# A minibinder on a ParB N-terminal domain

The starting design, an 82-residue minibinder, lay with its β-sheet against a ParB N-terminal domain-containing protein from Pseudomonadota, while its first helix and C-terminal tail made additional contacts. All structures and outcomes described here were predicted by computation, and none was measured.

Target sequence: MAKNSLDAYGAAGKTNLLFFDPEKLVLVTDKTSPLYDDRVHLPVDEMMAHNIDYQGIVMPIEISKNPETGDVEVVVGRQRVKACRLANIWRKERGAAPRQVPAIVFKGKREYALDAIVSDVKRI

Starting design: SSYIELSDEEMQKIAEEIYEFLEKFESDDIRIYAVAQPDRDAVYVFVNNADVMLEAIRFVRENYGKVDPRYIKLELFDDKDD

The predicted pose of the binder on its target:
């Protein structure tokens, strides 16, 4: 019996946290993209940035690798990424280590790129 | 103490078991995360649906009642994306 099989648990990628520099994540602005959402243009939430500075991001975002560009695009969590970027500006100013963004791979239309996304994260 | 402590590997396995149970409730409107965070010494379970949260609580109580409750954190979140 494949007790350790990823298929047996059905959760491959959904429970494996990946960590990203928020500057390496792409916030999609191309309105023709299925990942476009108008809220990408909202101003950064400074209270969220203070919270992330203090404790980091706890609830992971969701990402998908764009197979044409290789970009790691944000599916869920655009505001957390923007707030983490702001928190990291403050942290750099005082010499603190930057916060990273915990992420899981979105299992929708872009799941073909799962293996390549994992490889890119290990290089980071 | 009377509770079991967890290693990083045990936390990851518990996250996987919780997600495997809960994934049947996932839908376009119901989002579920179950992730081990060793730096925080806990498995975090996030759910945006109160009925599914009750199922998660029941599952955790039935299967991990001997685990120190600090290791498994269950949180209801709002549907507001991003």
């Amino acid at each position: 019996m494949a007790k350790n099989s990823l298929d047996a648990y059905g959760a491959a990628g959904k429970t494996n946290l990946l960590f990203f520099d928020p500057e390496k994540l792409v916030l999609v602005t191309d309105k023709t993209s299925p990942l476009y959402d108008d809220r990408v243009h909202l101003p950064v939430d400074e209270m969220m940035a203070h919270n992330i500075d203090y404790q980091g991001i706890v609830m992971p975002i969701e990402i998908s690798k764009n197979p044409e560009t290789g970009d790691v695009e944000v599916v869920v969590g655009r505001q957390r990424v923007k707030a983490c970027r702001l928190a990291n500006i403050w942290r750099k100013e005082r010499g603190a280590a930057p916060r990273q963004v915990p992420a899981i791979v979105f299992k929708g239309k872009r799941e073909y790129a799962l293996d390549a996304i994992v490889s890119d994260v290990k290089r980071i | 103490s009377s509770y079991i402590e967890l290693s990083d590997e045990e936390m990851q396995k518990i996250a996987e078991e919780i997600y495997e149970f809960l994934e049947k409730f996932e839908s376009d409107d119901i989002r579920i995360y179950a992730v081990a965070q060793p730096d925080r010494d806990a498995v975090y379970v996030f759910v945006n649906n109160a009925d599914v949260m009750l199922e998660a609580i029941r599952f955790v109580r039935e299967n991990y009642g001997k685990v120190d409750p600090r290791y498994i954190k269950l949180e209801l979140f709002d549907d507001k994306d991003d």

On the binder's sheet, Y33, V35, Y44, F46 and F77 covered a hydrophobic patch formed by target L17, V58, M59, P60 and I104, and Y33 also hydrogen-bonded to target E62. Binder Q12, E16 and Y19, on the first helix, met the target stretch from K14 to N16, and binder E26 formed a salt bridge with K14. Elsewhere, hydrogen bonds ran from binder Q37 to the backbone of target V58, from binder R40 to that of target Q55, and from binder D82 to that of target G77, R78 and Q79.

## The sheet face and its margins

The model indicated that E26->L + A34->S + F46->Q + D81->E greatly weakened the interface, and it gave this variant no reliable placement. Leucine could not keep the salt bridge to target K14, and glutamine put a polar amide where a ring had covered target V58 and M59. Either loss may have mattered more than the swaps at binder positions 34 and 81, which had only grazed the target.

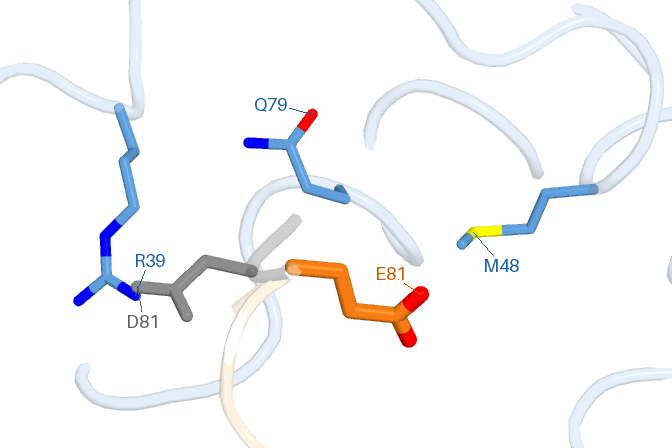
Binder D81->E near target R39, M48 and Q79, with the old side chain in gray, the new one in orange and target residues in blue. Here and below, any dashes link polar atoms that lie close in one sampled model; the text follows the consensus of the predictions, so the two can differ.

Against the starting design, Q37->R + N49->D + D79->P + D81->F was predicted to be better, and it became the incumbent. Binder R37 kept the glutamine's contacts, reached target F19 and added a hydrogen bond to the backbone of target I57. Arginine suits such a site because its long stem can lie on nonpolar groups while its tip donates to carbonyls. Binder F81 settled against target M59 and R80, whereas positions 49 and 79 made no lasting contact. The gain, which belonged to the swaps jointly, came despite the loss of the salt bridge between binder D82 and target R78.

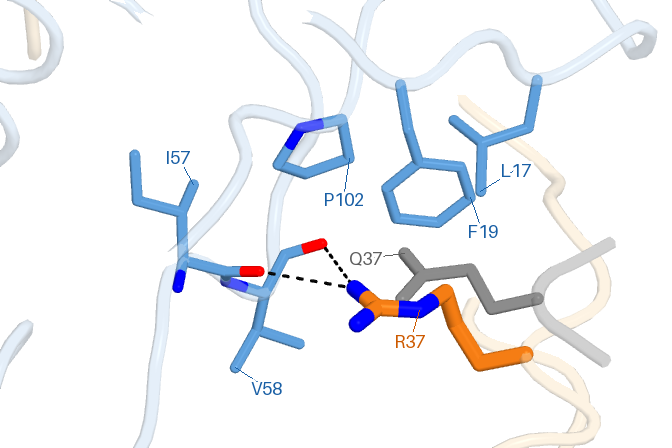
Binder Q37->R among target L17, F19, I57, V58 and P102.

The sequence containing A15->V + D28->V + Y33->W + R37->I was predicted to bind far more loosely, with no dependable pose. Isoleucine could not supply the arginine's hydrogen bonds, and tryptophan brought a bulkier ring, lacking the hydroxyl, to the site beside target P60 and E62. Both were plausible causes.

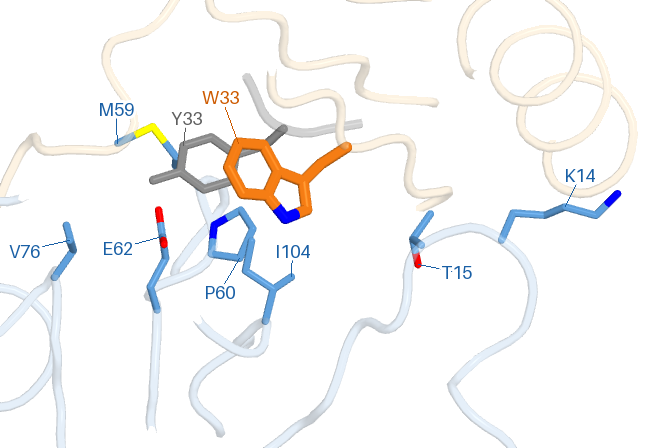
Binder Y33->W beside target K14, M59, P60, E62 and I104.

In the model, S2->D + R37->G + F81->Y + D82->Q weakened the interface severely and left the binder's position uncertain. Glycine removed the whole side chain that had spanned target L17, F19, I57 and V58. In the tail, a longer, neutral glutamine replaced the aspartate that had held the target backbone, so two polar anchors may have failed together.

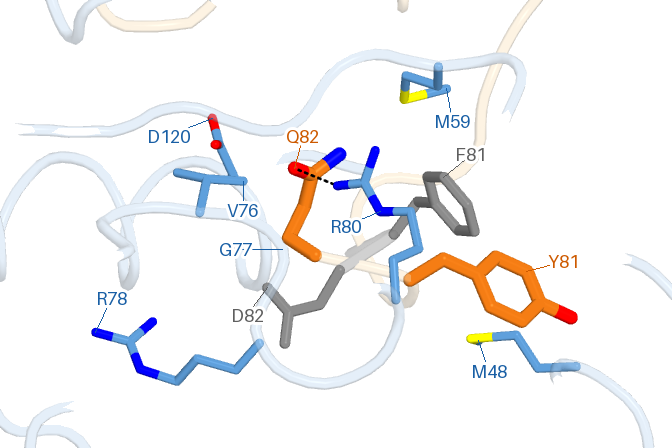
Binder D82->Q + F81->Y with target M59, G77, R78 and R80.

Compared with the incumbent, R40->L + F46->K + K80->A + F81->E was computed to be far worse, and no credible complex emerged. Both phenylalanines had touched target M59, and charged replacements would be costly to bury there. Leucine also had no side-chain donor for the backbone of target Q55.

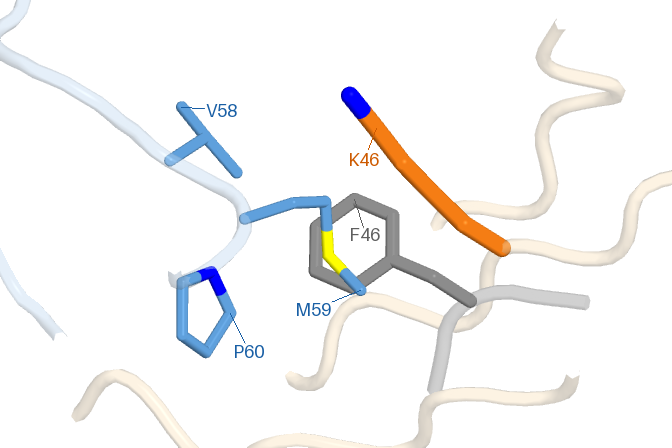
Binder F46->K facing target V58, M59 and P60.

The variant carrying Q12->F + Y33->F + Y44->R + F77->H was expected to bind much more loosely and could not be placed with confidence. The first two swaps removed groups that had hydrogen-bonded to target T15 and E62. The others set more polar side chains against target V58 and M59. How the damage was shared remained unknown.

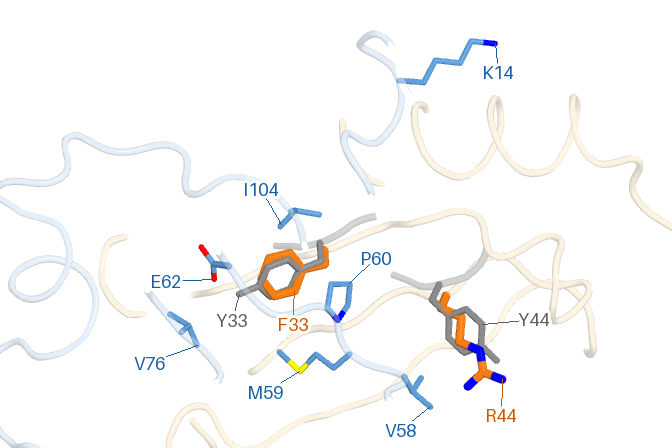
Binder Y33->F + Y44->R with target V58, M59, P60, E62 and I104.

## The tail and the first strand

According to the model, E23->W + R37->L + F77->L + D82->S sharply weakened the interface, leaving no trustworthy pose. Leucine at binder position 37 offered nonpolar surface without the arginine's hydrogen bonds. The swaps at positions 77 and 82 shrank the side chains facing target M59 and G77, which probably compounded the loss.

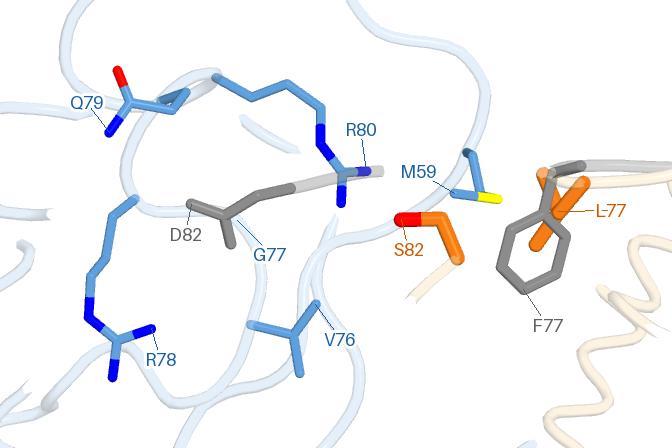
Binder D82->S + F77->L, laid onto the incumbent's pose, near target M59, G77, R78, Q79 and R80.

Set against the incumbent, D82->N alone was predicted to be worse. The aspartate had hydrogen-bonded to the backbone of target G77, R78 and Q79, whereas asparagine only brushed that segment. A target helix begins there, and the exposed NH groups at a helix's start favor a carboxylate. Because the two side chains are nearly the same size, the result pointed to charge and hydrogen-bond acceptance. A new salt bridge from binder R31 to target E62 did not compensate.

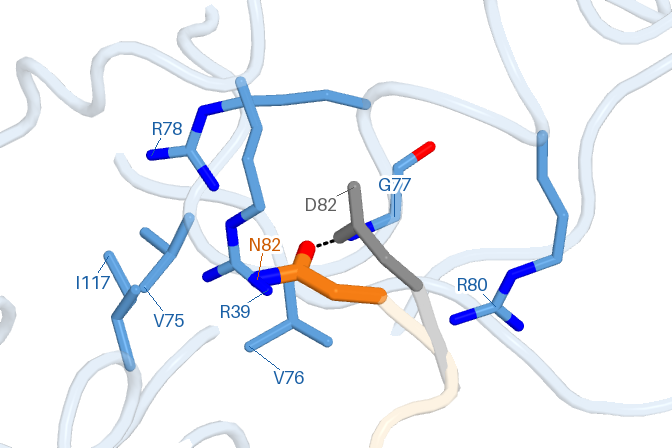
Binder D82->N beside target V76, G77, R78 and R80.

The sequence containing R37->D was predicted to bind more loosely. Aspartate made only glancing contact with target L17, and it lost both the packing against target F19 and the hydrogen bonds to target I57 and V58. A short acid cannot donate to backbone carbonyls, which probably explained why the residue that suited binder position 82 fared poorly here.

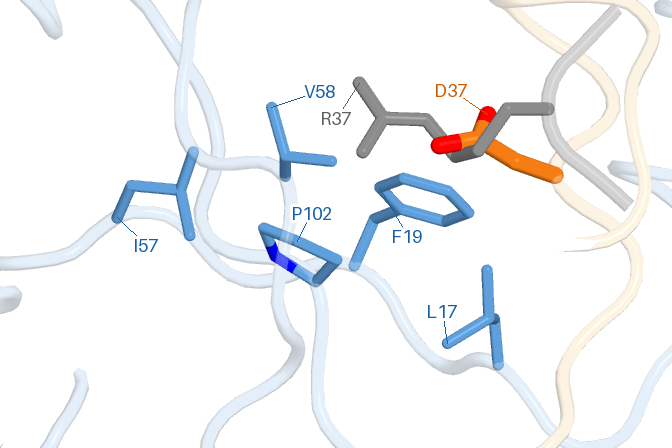
Binder R37->D with target L17, F19, I57 and V58.

The model suggested that A15->P + D82->E weakened the interface. Glutamate formed a salt bridge with target R78 but kept only some of the aspartate's backbone hydrogen bonds. The binder shifted, and its Q12 lost the bond to target T15. The longer acid may have fitted poorly, although a proline within the binder's first helix could equally have been responsible.

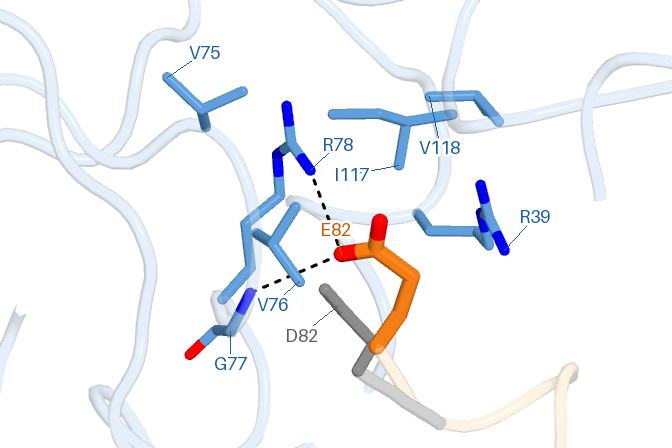
Binder D82->E near target R39, V76, G77 and R78.

Relative to the incumbent, F81->L was computed to be about equivalent, and it was not carried forward. Leucine did not maintain the ring's contacts with target M59 and R80. That packing therefore seemed to add little, which made binder R37 the likelier source of the earlier gain.

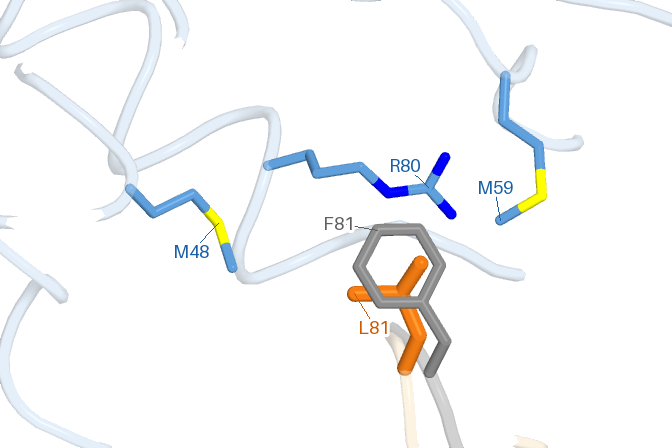
Binder F81->L with target M48, M59 and R80.

## The turn between the strands and the surrounding scaffold

The variant containing R40->Y was predicted to bind more tightly and became the incumbent. Tyrosine preserved the hydrogen bond to the backbone of target Q55 and added packing against target V58, while binder V35 regained contact with target L17. The likely advantage was that one side chain now served both a polar backbone group and the hydrophobic patch beside it.

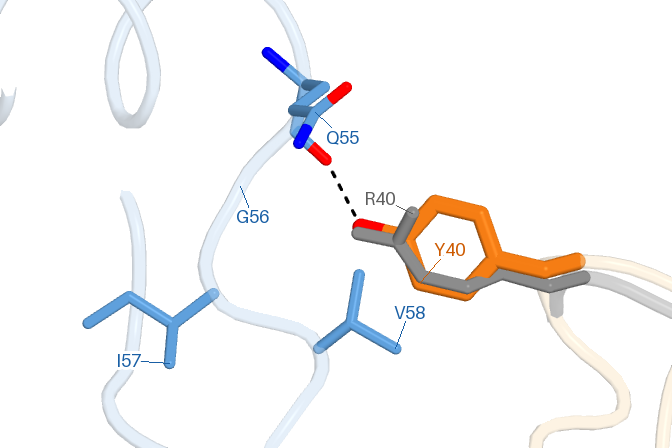
Binder R40->Y alongside target Q55, G56, I57 and V58.

In the model, S1->G + E10->D + F21->Y + D41->G strengthened the interface, and all four swaps were kept. None of these positions held a lasting contact with the target before or after, although binder Y40 now also rested against target Q55. The neighboring glycine may have let the turn adjust, but the contacts did not establish a cause.

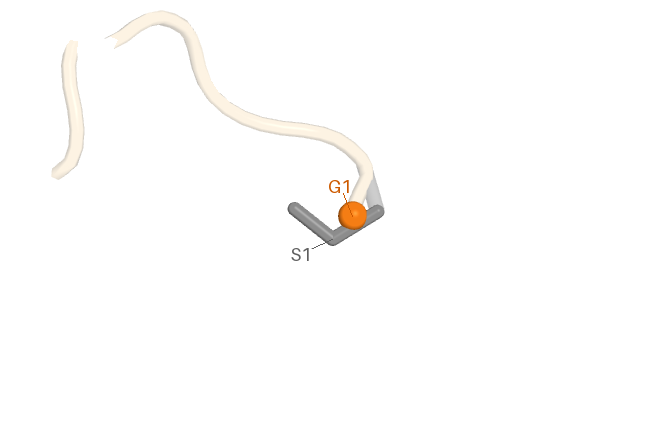
Binder S1->G, with no target residue near enough to be drawn.

Against this incumbent, E20->A + R37->Q + G65->P + F81->Y was predicted to be far worse. Glutamine, the starting residue at binder position 37, touched target L17 and bonded to the backbone of V58, but gave up the arginine's contacts with target F19 and I57. Binder Y81 lost hold of target M59 and R80, and positions 20 and 65 stayed out of the interface. Since leucine had shed the same tail contacts harmlessly, position 37 was the leading suspect.

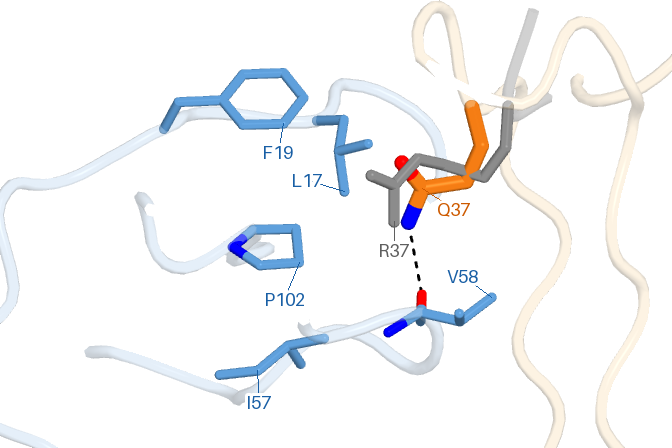
Binder R37->Q among target L17, F19, I57 and V58.

The sequence containing R37->Q + Y40->K was expected to bind far more loosely. Glutamine again lost target F19 and I57, while lysine kept the bond to target Q55 without the tyrosine's packing. Neither side chain now packed against target V58, suggesting that the surviving hydrogen bonds were not enough at this edge.

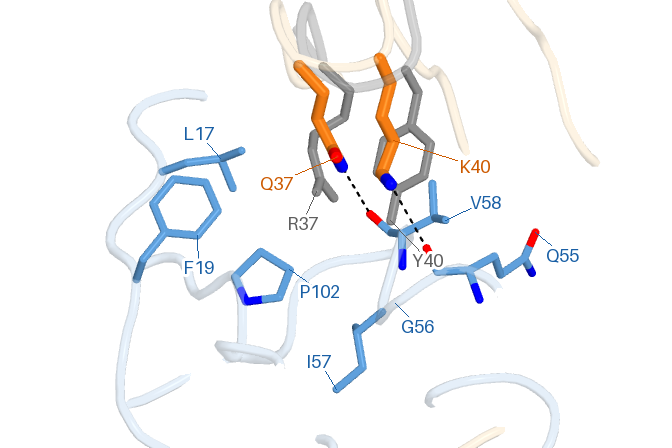
Binder R37->Q + Y40->K with target L17, F19, Q55, I57 and V58.

## On and around the first two strands

The model indicated that I32->V + L54->Q strengthened the interface, and the pair passed into the incumbent. Valine, like isoleucine, only skimmed target K14, and binder position 54, on the second helix, made no regular contact. Binder D82 gained hydrogen bonds with target Q79 and R80, while binder Y40 stopped packing against target Q55. The effect was presumably indirect, since the swapped residues' own contacts did not explain it.

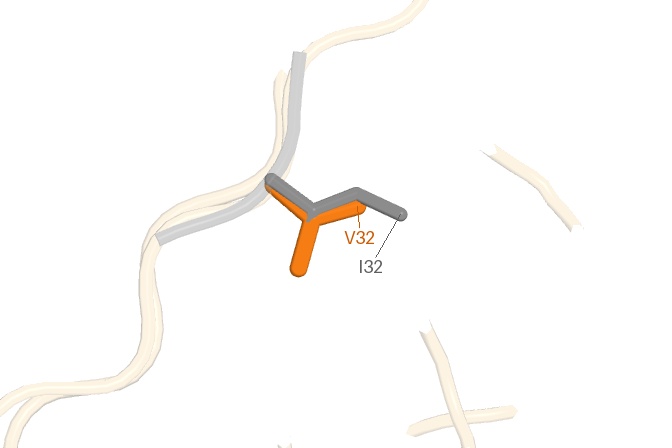
Binder I32->V, with no target residue close enough to appear.

Compared with the incumbent, Q12->R + E16->R + A36->I + R37->W was computed to be far worse and yielded no reliable pose. Tryptophan was unlikely to reproduce the arginine's hydrogen bonds to target I57 and V58. The two new arginines also brought positive charge near target K14, where repulsion may have contributed.

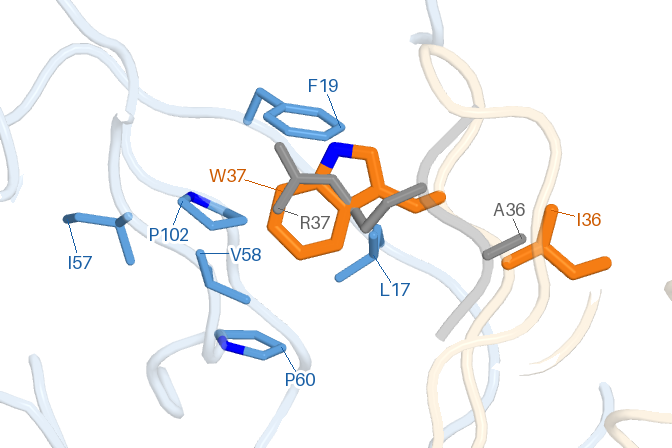
Binder R37->W + A36->I near target L17, F19, I57, V58 and P60.

The variant carrying Y44->F was predicted to bind about as tightly as the incumbent, which stayed in place. Both rings lay against target V58, so the hydroxyl appeared dispensable.

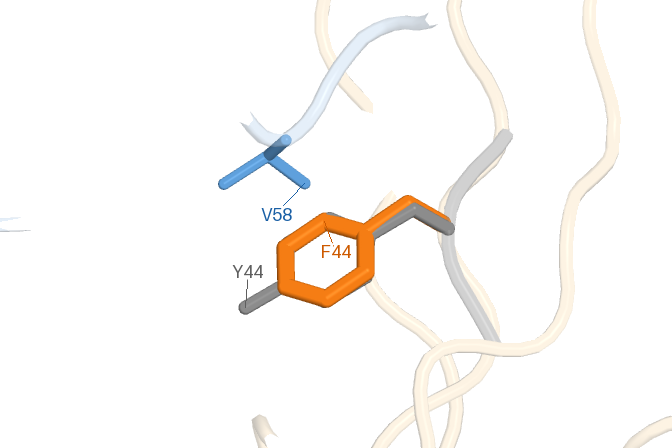
Binder Y44->F against target V58.

## The interface as a whole

The best design was the one that acquired I32->V + L54->Q, having inherited Q37->R + N49->D + D79->P + D81->F, then R40->Y, then S1->G + E10->D + F21->Y + D41->G. It was predicted to be far better than the start, and its interface was modelled with confidence.

Final design: GSYIELSDEDMQKIAEEIYEYLEKFESDDIRVYAVARPDYGAVYVFVNDADVMQEAIRFVRENYGKVDPRYIKLELFDPKFD

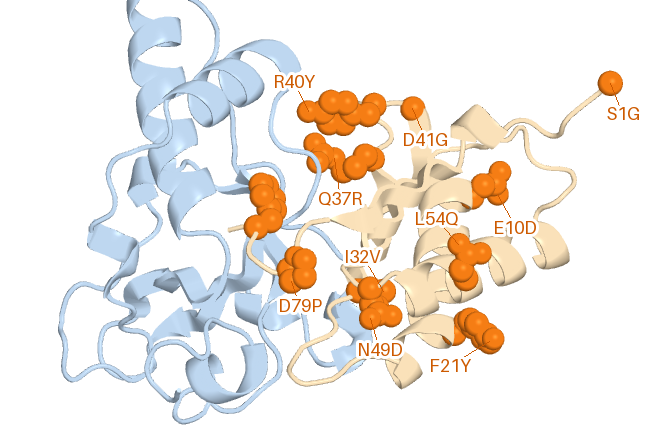
The final complex, with the target in pale blue, the binder in pale orange and side chains that differ from the start as orange spheres.

The predictions favored a nonpolar sheet face ringed by side chains that hydrogen-bonded to the target's backbone. Single swaps gave the clearest support to three binder positions. Position 37 favored arginine, a long donor able to reach target F19, I57 and V58. Position 40 favored tyrosine, which bonded to target Q55 while covering V58. Position 82 favored aspartate, a compact acid at the start of the target helix following G77.

The favored designs also kept aromatic rings at binder positions 33, 44, 46 and 77 over target V58, M59 and P60, along with binder Q12 and E26 facing target T15 and K14, although the case for these rested on combined swaps. Binder position 44 tolerated phenylalanine, and position 81 tolerated leucine. The predictions argued against replacing binder R37 or neutralizing binder D82 and, less directly, against putting proline in the first helix or charged and polar residues on the sheet where it covered the hydrophobic patch.